A nanobody against a Blastopirellula sensor histidine kinase/response regulator

The target, possibly a single domain of this protein: MDRRVLLIEDNPLDQLLAATILRKNGYVVKIVDDGRDALERVAGGEVFDIILVDYELPTLNGIEVTYELRLLGFRRSIVAVSAGSEAELISDWRDAGCCDFLAKPYLPRQLRELVNQTLIRRSARRPMALAWQLTDLRT

The starting nanobody: EVQLVESGGGLVQAGGSLGLSCSASGLTASIRNTGWYRQAPGKQREFVARITSRGKTNYADTVKGRFTISRDNAKNTVYLQMNSLKPEDTAVYYCSSLDADIDAYWGQGTLVTVSS

In silico complex, binder last:
Amino acid sequence: MDRRVLLIEDNPLDQLLAATILRKNGYVVKIVDDGRDALERVAGGEVFDIILVDYELPTLNGIEVTYELRLLGFRRSIVAVSAGSEAELISDWRDAGCCDFLAKPYLPRQLRELVNQTLIRRSARRPMALAWQLTDLRT
Amino acid sequence: EVQLVESGGGLVQAGGSLGLSCSASGLTASIRNTGWYRQAPGKQREFVARITSRGKTNYADTVKGRFTISRDNAKNTVYLQMNSLKPEDTAVYYCSSLDADIDAYWGQGTLVTVSS
């Protein structure tokens, strides 16, 4: 069962809330507070089954991080966890390759159920090949 | 299979202008969120500009006010107009795009050389 979560979130209280909920439910959670660290880890071959990404991040916003993760060939689930819920913002998330959304503030059950449902849907599909032509980020 | 083809690269003097294009070719090509990236010799690839399927644009700080990205959805083509070029803009320029299945595609690159 796929249980590895990358949480991209720079707010310490939001980090603690999400990680506590997920760890209590058997998920292995890696926390990064900057999208560039997330990109480096994925490019370096770390394996995650789902990525949770906040919009407001220090160097790249969450939509930019999502797009870059897809360009690196990450094909598993990416879920936006964000205060913004405008239709245009949601469209931008989807355009960047986001799979689903969780609005802040959220209840613990909402996070737990969304992650579980997203992983069930993704595990029923076969991953596509991760081959693409990037020079520096692939190593 | 989708192929992205860049064109328009070349040699230009500092202060000059150059237009790049990125066309999708192939059986099922669909240009969505599309970006331009560049890589100078010995440097990491860097973001230049991005345009969403709805036409919203985003630019790297180093090119704001000088570069303009646009799209023609009927032709599956994205353009990068580069004005007020500087020697620091010398790089291989790549376009990239996602398809509906989140597969990423990259072009072969087009060289832009800005002489002083």

The site is a largely helical surface, where the target's Y67, R70 and L71 lie near acidic E64, E68, E88, D92 and D95. All structures and changes in binding here come from computation, with nothing measured. Residues are numbered sequentially along each chain, without an antibody numbering scheme. Every candidate mutates the nanobody and is compared with the current lead, initially the starting design.

1. Q: What do R50Y and S53K do together in CDR2? A: The modelled interaction gets weaker. Y50 rests against the target's E64 and Y67 but lacks arginine's salt bridge to E68. K53 replaces serine's hydrogen bonds to target D95 with a salt bridge, and the pose moves. Either mutation could be responsible.

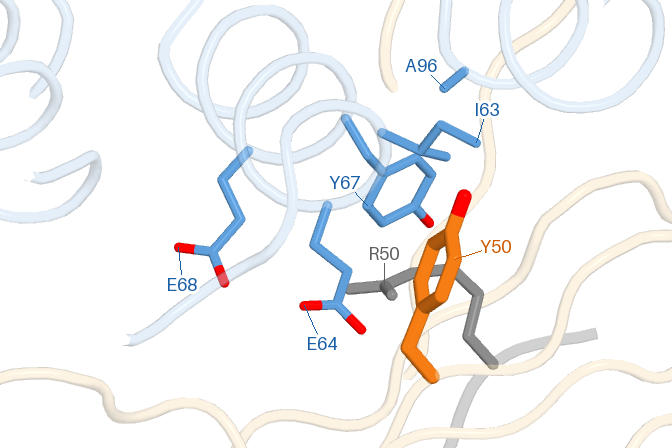
R50Y near target E64, Y67 and E68, with the old side chain gray, the new one orange and target residues blue. Only one of the repeated predictions is pictured each time, with dashes for its possible hydrogen bonds; the text goes by what most predictions agree on, which may be fewer bonds.

2. Q: What about D103A in CDR3? A: The modelled interaction is essentially unchanged, and the lead stays. Alanine gives up a salt bridge and only grazes the target's R75 as the nanobody shifts, so that charge pair seems dispensable.

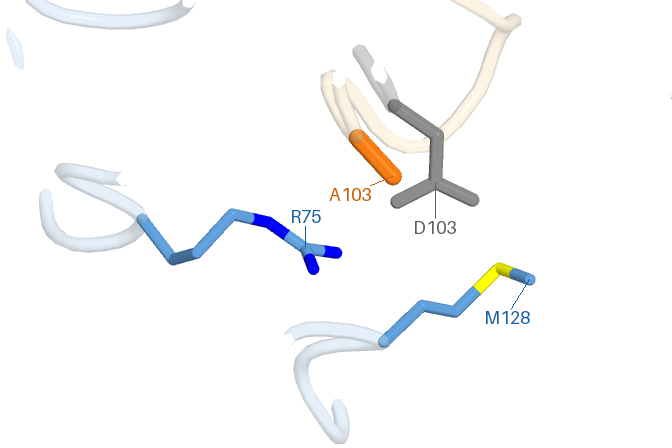
D103A beside target R75 and M128.

3. Q: Suppose D103A comes with S96F, also in CDR3? A: The modelled interaction gets stronger, and both mutations enter the current lead. F96 loses serine's hydrogen bond to target Y67 but sets a hydrophobic ring against L71. In the adjusted pose, the nanobody's T52 and R54 engage target D95, while R50 loses its bridge to E68. Since D103A alone changes little, S96F probably supplies the gain.

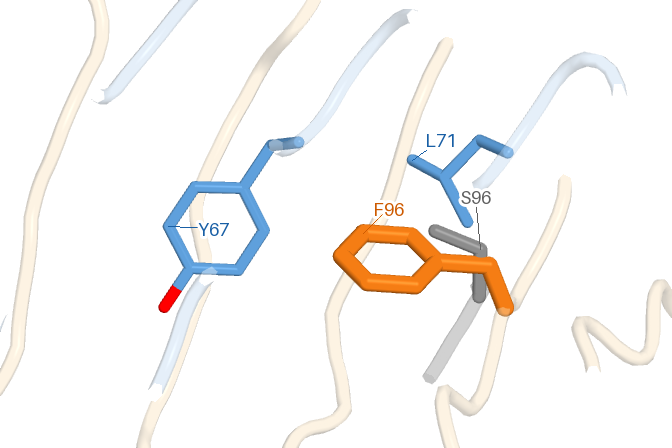
S96F beside target Y67 and L71.

4. Q: How does F96L compare? A: It makes the modelled interaction much weaker. Leucine still touches the target's L71, but the nanobody moves, and T52 and R54 lose those contacts with D95. Hydrophobicity alone seems insufficient: the broad ring may help set the pose.

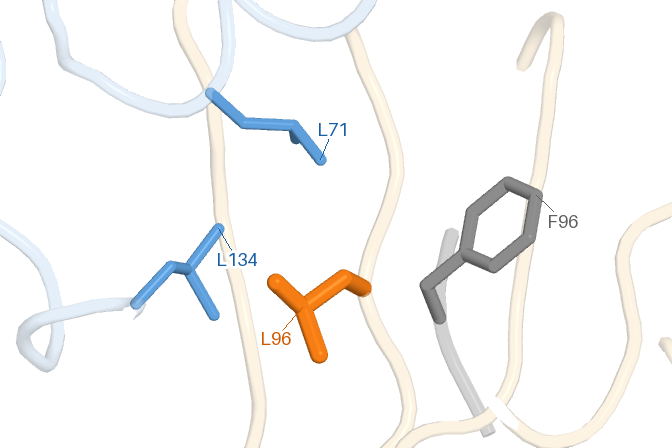
F96L with target L71 and L134.

5. Q: And F96G combined with R54K in CDR2? A: The modelled interaction is far weaker. Glycine, with no side chain, scarcely reaches the target's Y67 and L71. K54 remains positive but loses the salt bridge to D95 and merely brushes S91. Both losses could matter.

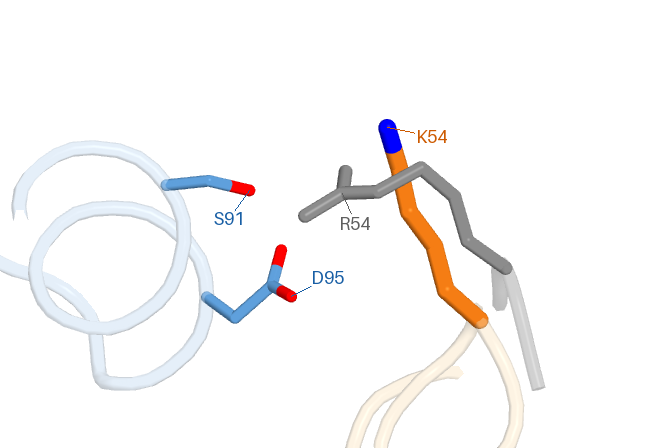
R54K near target S91 and D95.

6. Q: What follows from R50M together with I102L in CDR3? A: The modelled interaction weakens sharply, and no reliable pose emerges. In the lead, R50 lies against the target's Y67, and I102 against R70 and R75. Without a trustworthy structure, we cannot say what replaces these contacts.

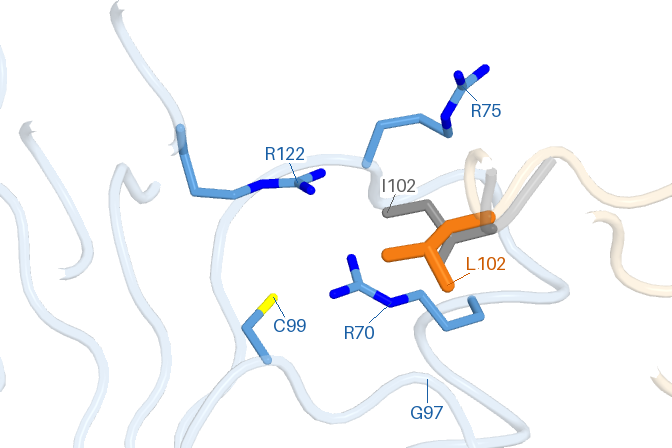
I102L with target R70, R75, G97, C99 and R122.

7. Q: What happens with L98R in CDR3? A: A much weaker modelled interaction results. Leucine lies against the target's Y67 and R70; arginine keeps R70, leaves Y67 and hydrogen-bonds to the backbone of D95 and A96. The pose shifts, costing the nanobody's R32 its hydrogen bond to the R94 backbone and K56 its salt bridge to E88. A long, positive side chain may fit poorly beside R70.

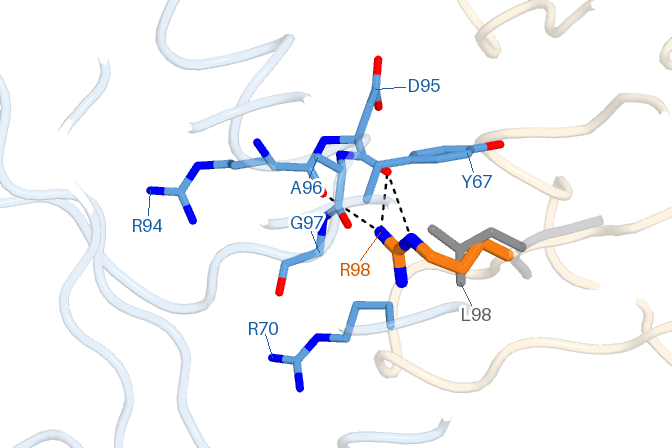
L98R among target Y67, R70, D95 and A96.

8. Q: How does I102Y fare? A: The modelled interaction grows stronger, and Y102 joins the current lead. Isoleucine touches the target's R70 and R75, whereas tyrosine spreads across R70, G97, C99 and R122. Its flat ring probably covers this loop-lined patch more fully. The nanobody's framework R45 also gains a salt bridge to target E68.

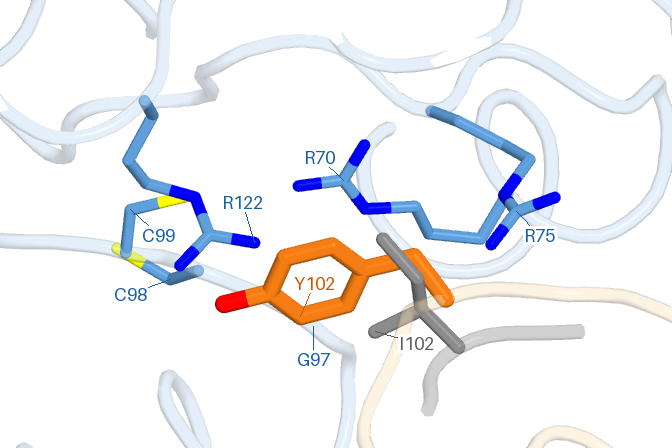
I102Y with target R70, R75, G97, C99 and R122.

9. Q: Now take R50S with R54M: which way does it go? A: The modelled interaction becomes far weaker. S50 keeps a hydrogen bond to the target's Y67 but no longer rests against it. Neutral M54 forfeits salt bridges to D92 and D95 and finds no lasting partner in the shifted pose. Removing positive charge from this acidic face is a plausible cause, though the mutations are not separated.

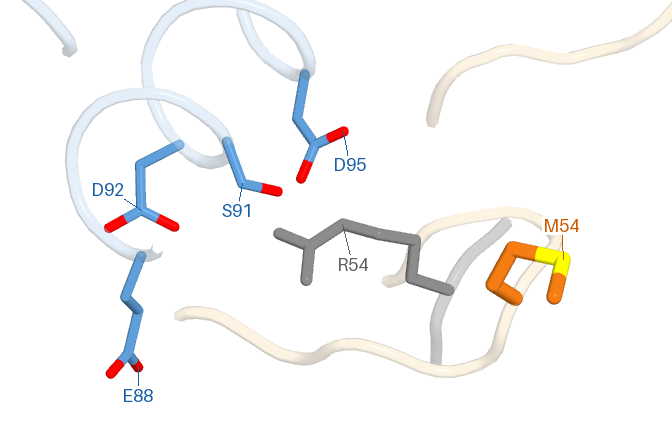
R54M near target E88, S91, D92 and D95.

10. Q: What of F96V plus Y102R? A: Together they leave the modelled interaction weaker. V96 still meets the target's L71 and adds a backbone hydrogen bond to Y67, but the pose moves. R102 covers much of tyrosine's patch while bringing positive charge close to target R70. Repulsion, the loss of the rings, or both may contribute.

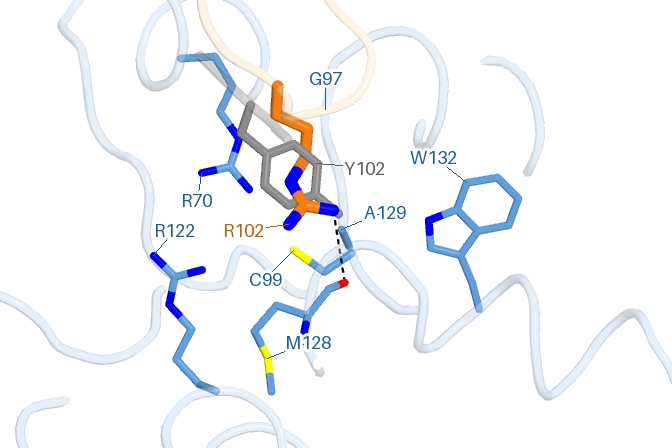
Y102R with target R70, G97, C99 and R122.

11. Q: What does R50E do by itself? A: The modelled interaction gets much weaker. Like arginine, glutamate touches and hydrogen-bonds to the target's Y67. However, the pose shifts, and the nanobody loses N33's hydrogen bond to the D95 backbone and R45's bridge to E68. Negative charge is probably unwelcome near the target's E64 and E68.

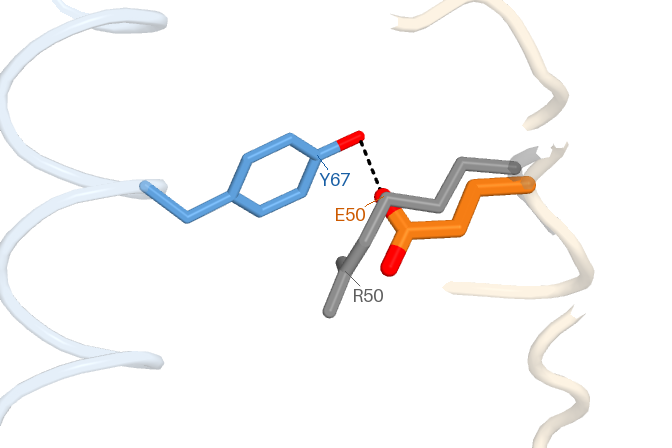
R50E beside target Y67.

12. Q: And K56E, further along CDR2? A: This gives a weaker modelled interaction. Lysine forms salt bridges with the target's E88 and D92, whereas glutamate places a like charge beside D92. Attraction presumably turns into repulsion.

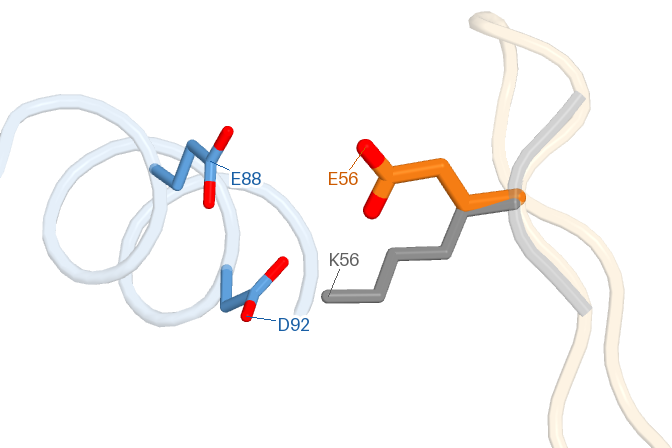
K56E near target E88 and D92.

13. Q: What is the effect of A29S in CDR1? A: The modelled interaction gets stronger, so S29 is carried into the current lead. Neither alanine nor serine makes lasting contact with the target. Elsewhere, the nanobody's N33 settles against Y67 and R54 against S91, while the R45 bridge to E68 and the R50 hydrogen bond to Y67 disappear. These contacts do not explain the gain.

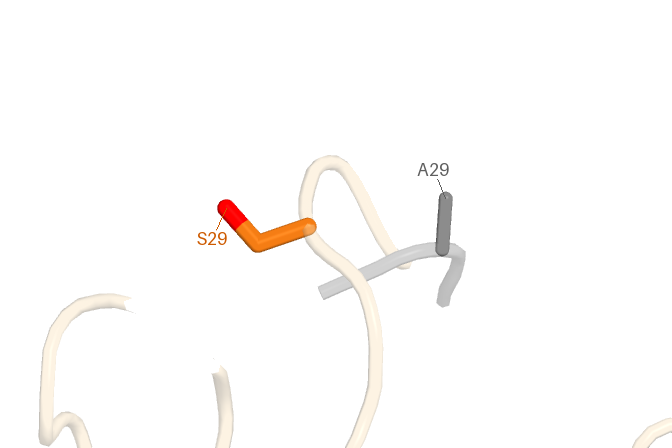
A29S, with the old binder laid onto the new pose and no target residue close enough to draw.

14. Q: How about R50E paired with L98V? A: The modelled interaction turns much weaker. E50 stays against the target's Y67 and adds a hydrogen bond to it, while V98 touches L71 as well as R70. The pose moves, and the nanobody's N33 again loses its bond to the D95 backbone. R50E alone is costly in the earlier lead, so valine's own effect is unclear.

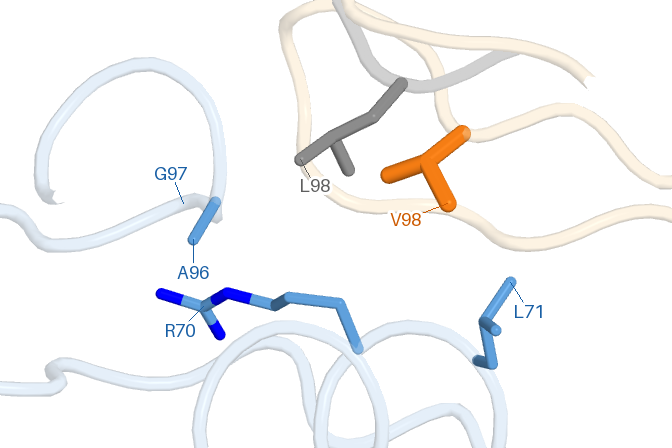
L98V with target R70, L71, A96 and G97.

15. Q: What if R50E's partner is N33T in CDR1? A: Again the modelled interaction is far weaker. Threonine preserves asparagine's contact with the target's Y67 and its hydrogen bond to the D95 backbone, and E50 bonds to Y67. With so little visibly lost, the charge reversal is the likelier cause.

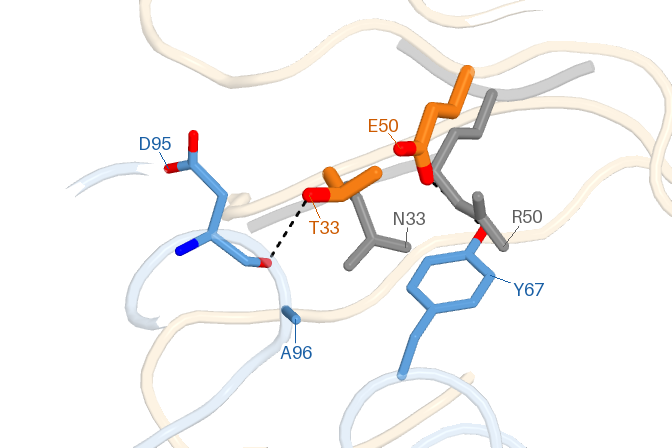
N33T and R50E with target Y67, D95 and A96.

16. Q: What comes of R50H with Y102F? A: The modelled interaction weakens greatly. H50 lies against the target's Y67, as arginine does, and F102 keeps R70, G97 and C99 while adding R122. The contacts offer no explanation. Histidine's usual lack of charge would fit the other results at position 50, but the missing tyrosine hydroxyl could matter too.

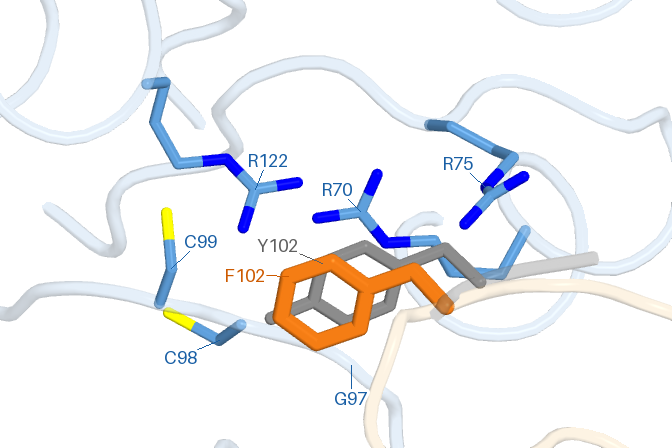
Y102F with target R70, G97, C99 and R122.

The best design is candidate 13, carrying A29S, S96F, I102Y and D103A. Its interface is confidently predicted, and its modelled interaction is much stronger than the starting design's.

Its sequence: EVQLVESGGGLVQAGGSLGLSCSASGLTSSIRNTGWYRQAPGKQREFVARITSRGKTNYADTVKGRFTISRDNAKNTVYLQMNSLKPEDTAVYYCFSLDADYAAYWGQGTLVTVSS

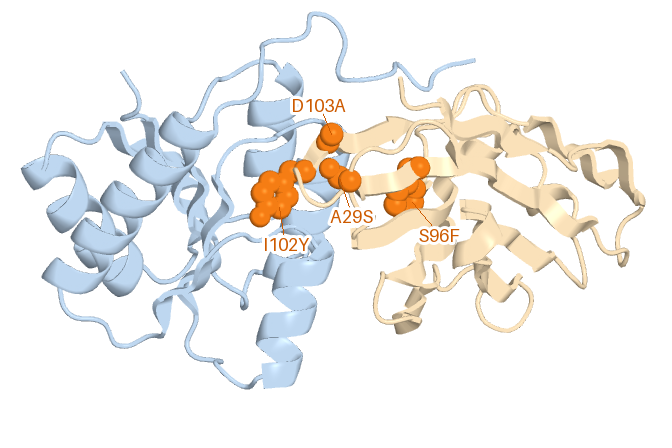
The whole final complex, with the target pale blue, the binder pale orange and side chains that differ from the start as orange spheres.

What does this target want from a binder? The predictions favor aromatic rings in CDR3: F96 against the target's L71, which the nanobody's Y37, A104 and W106 also surround, and Y102 across R70, G97 and C99. Leucine is preferred to arginine at 98, beside target R70.

In CDR2 they favor positive charge, with R54 and K56 facing the target's E88, D92 and D95 cluster, and R50 against Y67. Every candidate replacing R50 or R54 has a weaker modelled interaction, although only R50E is tried alone. In CDR1, R32 and N33 hydrogen-bond to the backbone of target R94 and D95, and serine is favored at 29 for unclear reasons. Position 103 needs no salt bridge.

The predictions argue against acidic residues at 50 or 56, smaller side chains at 96 and, more tentatively, added positive charge beside the target's R70.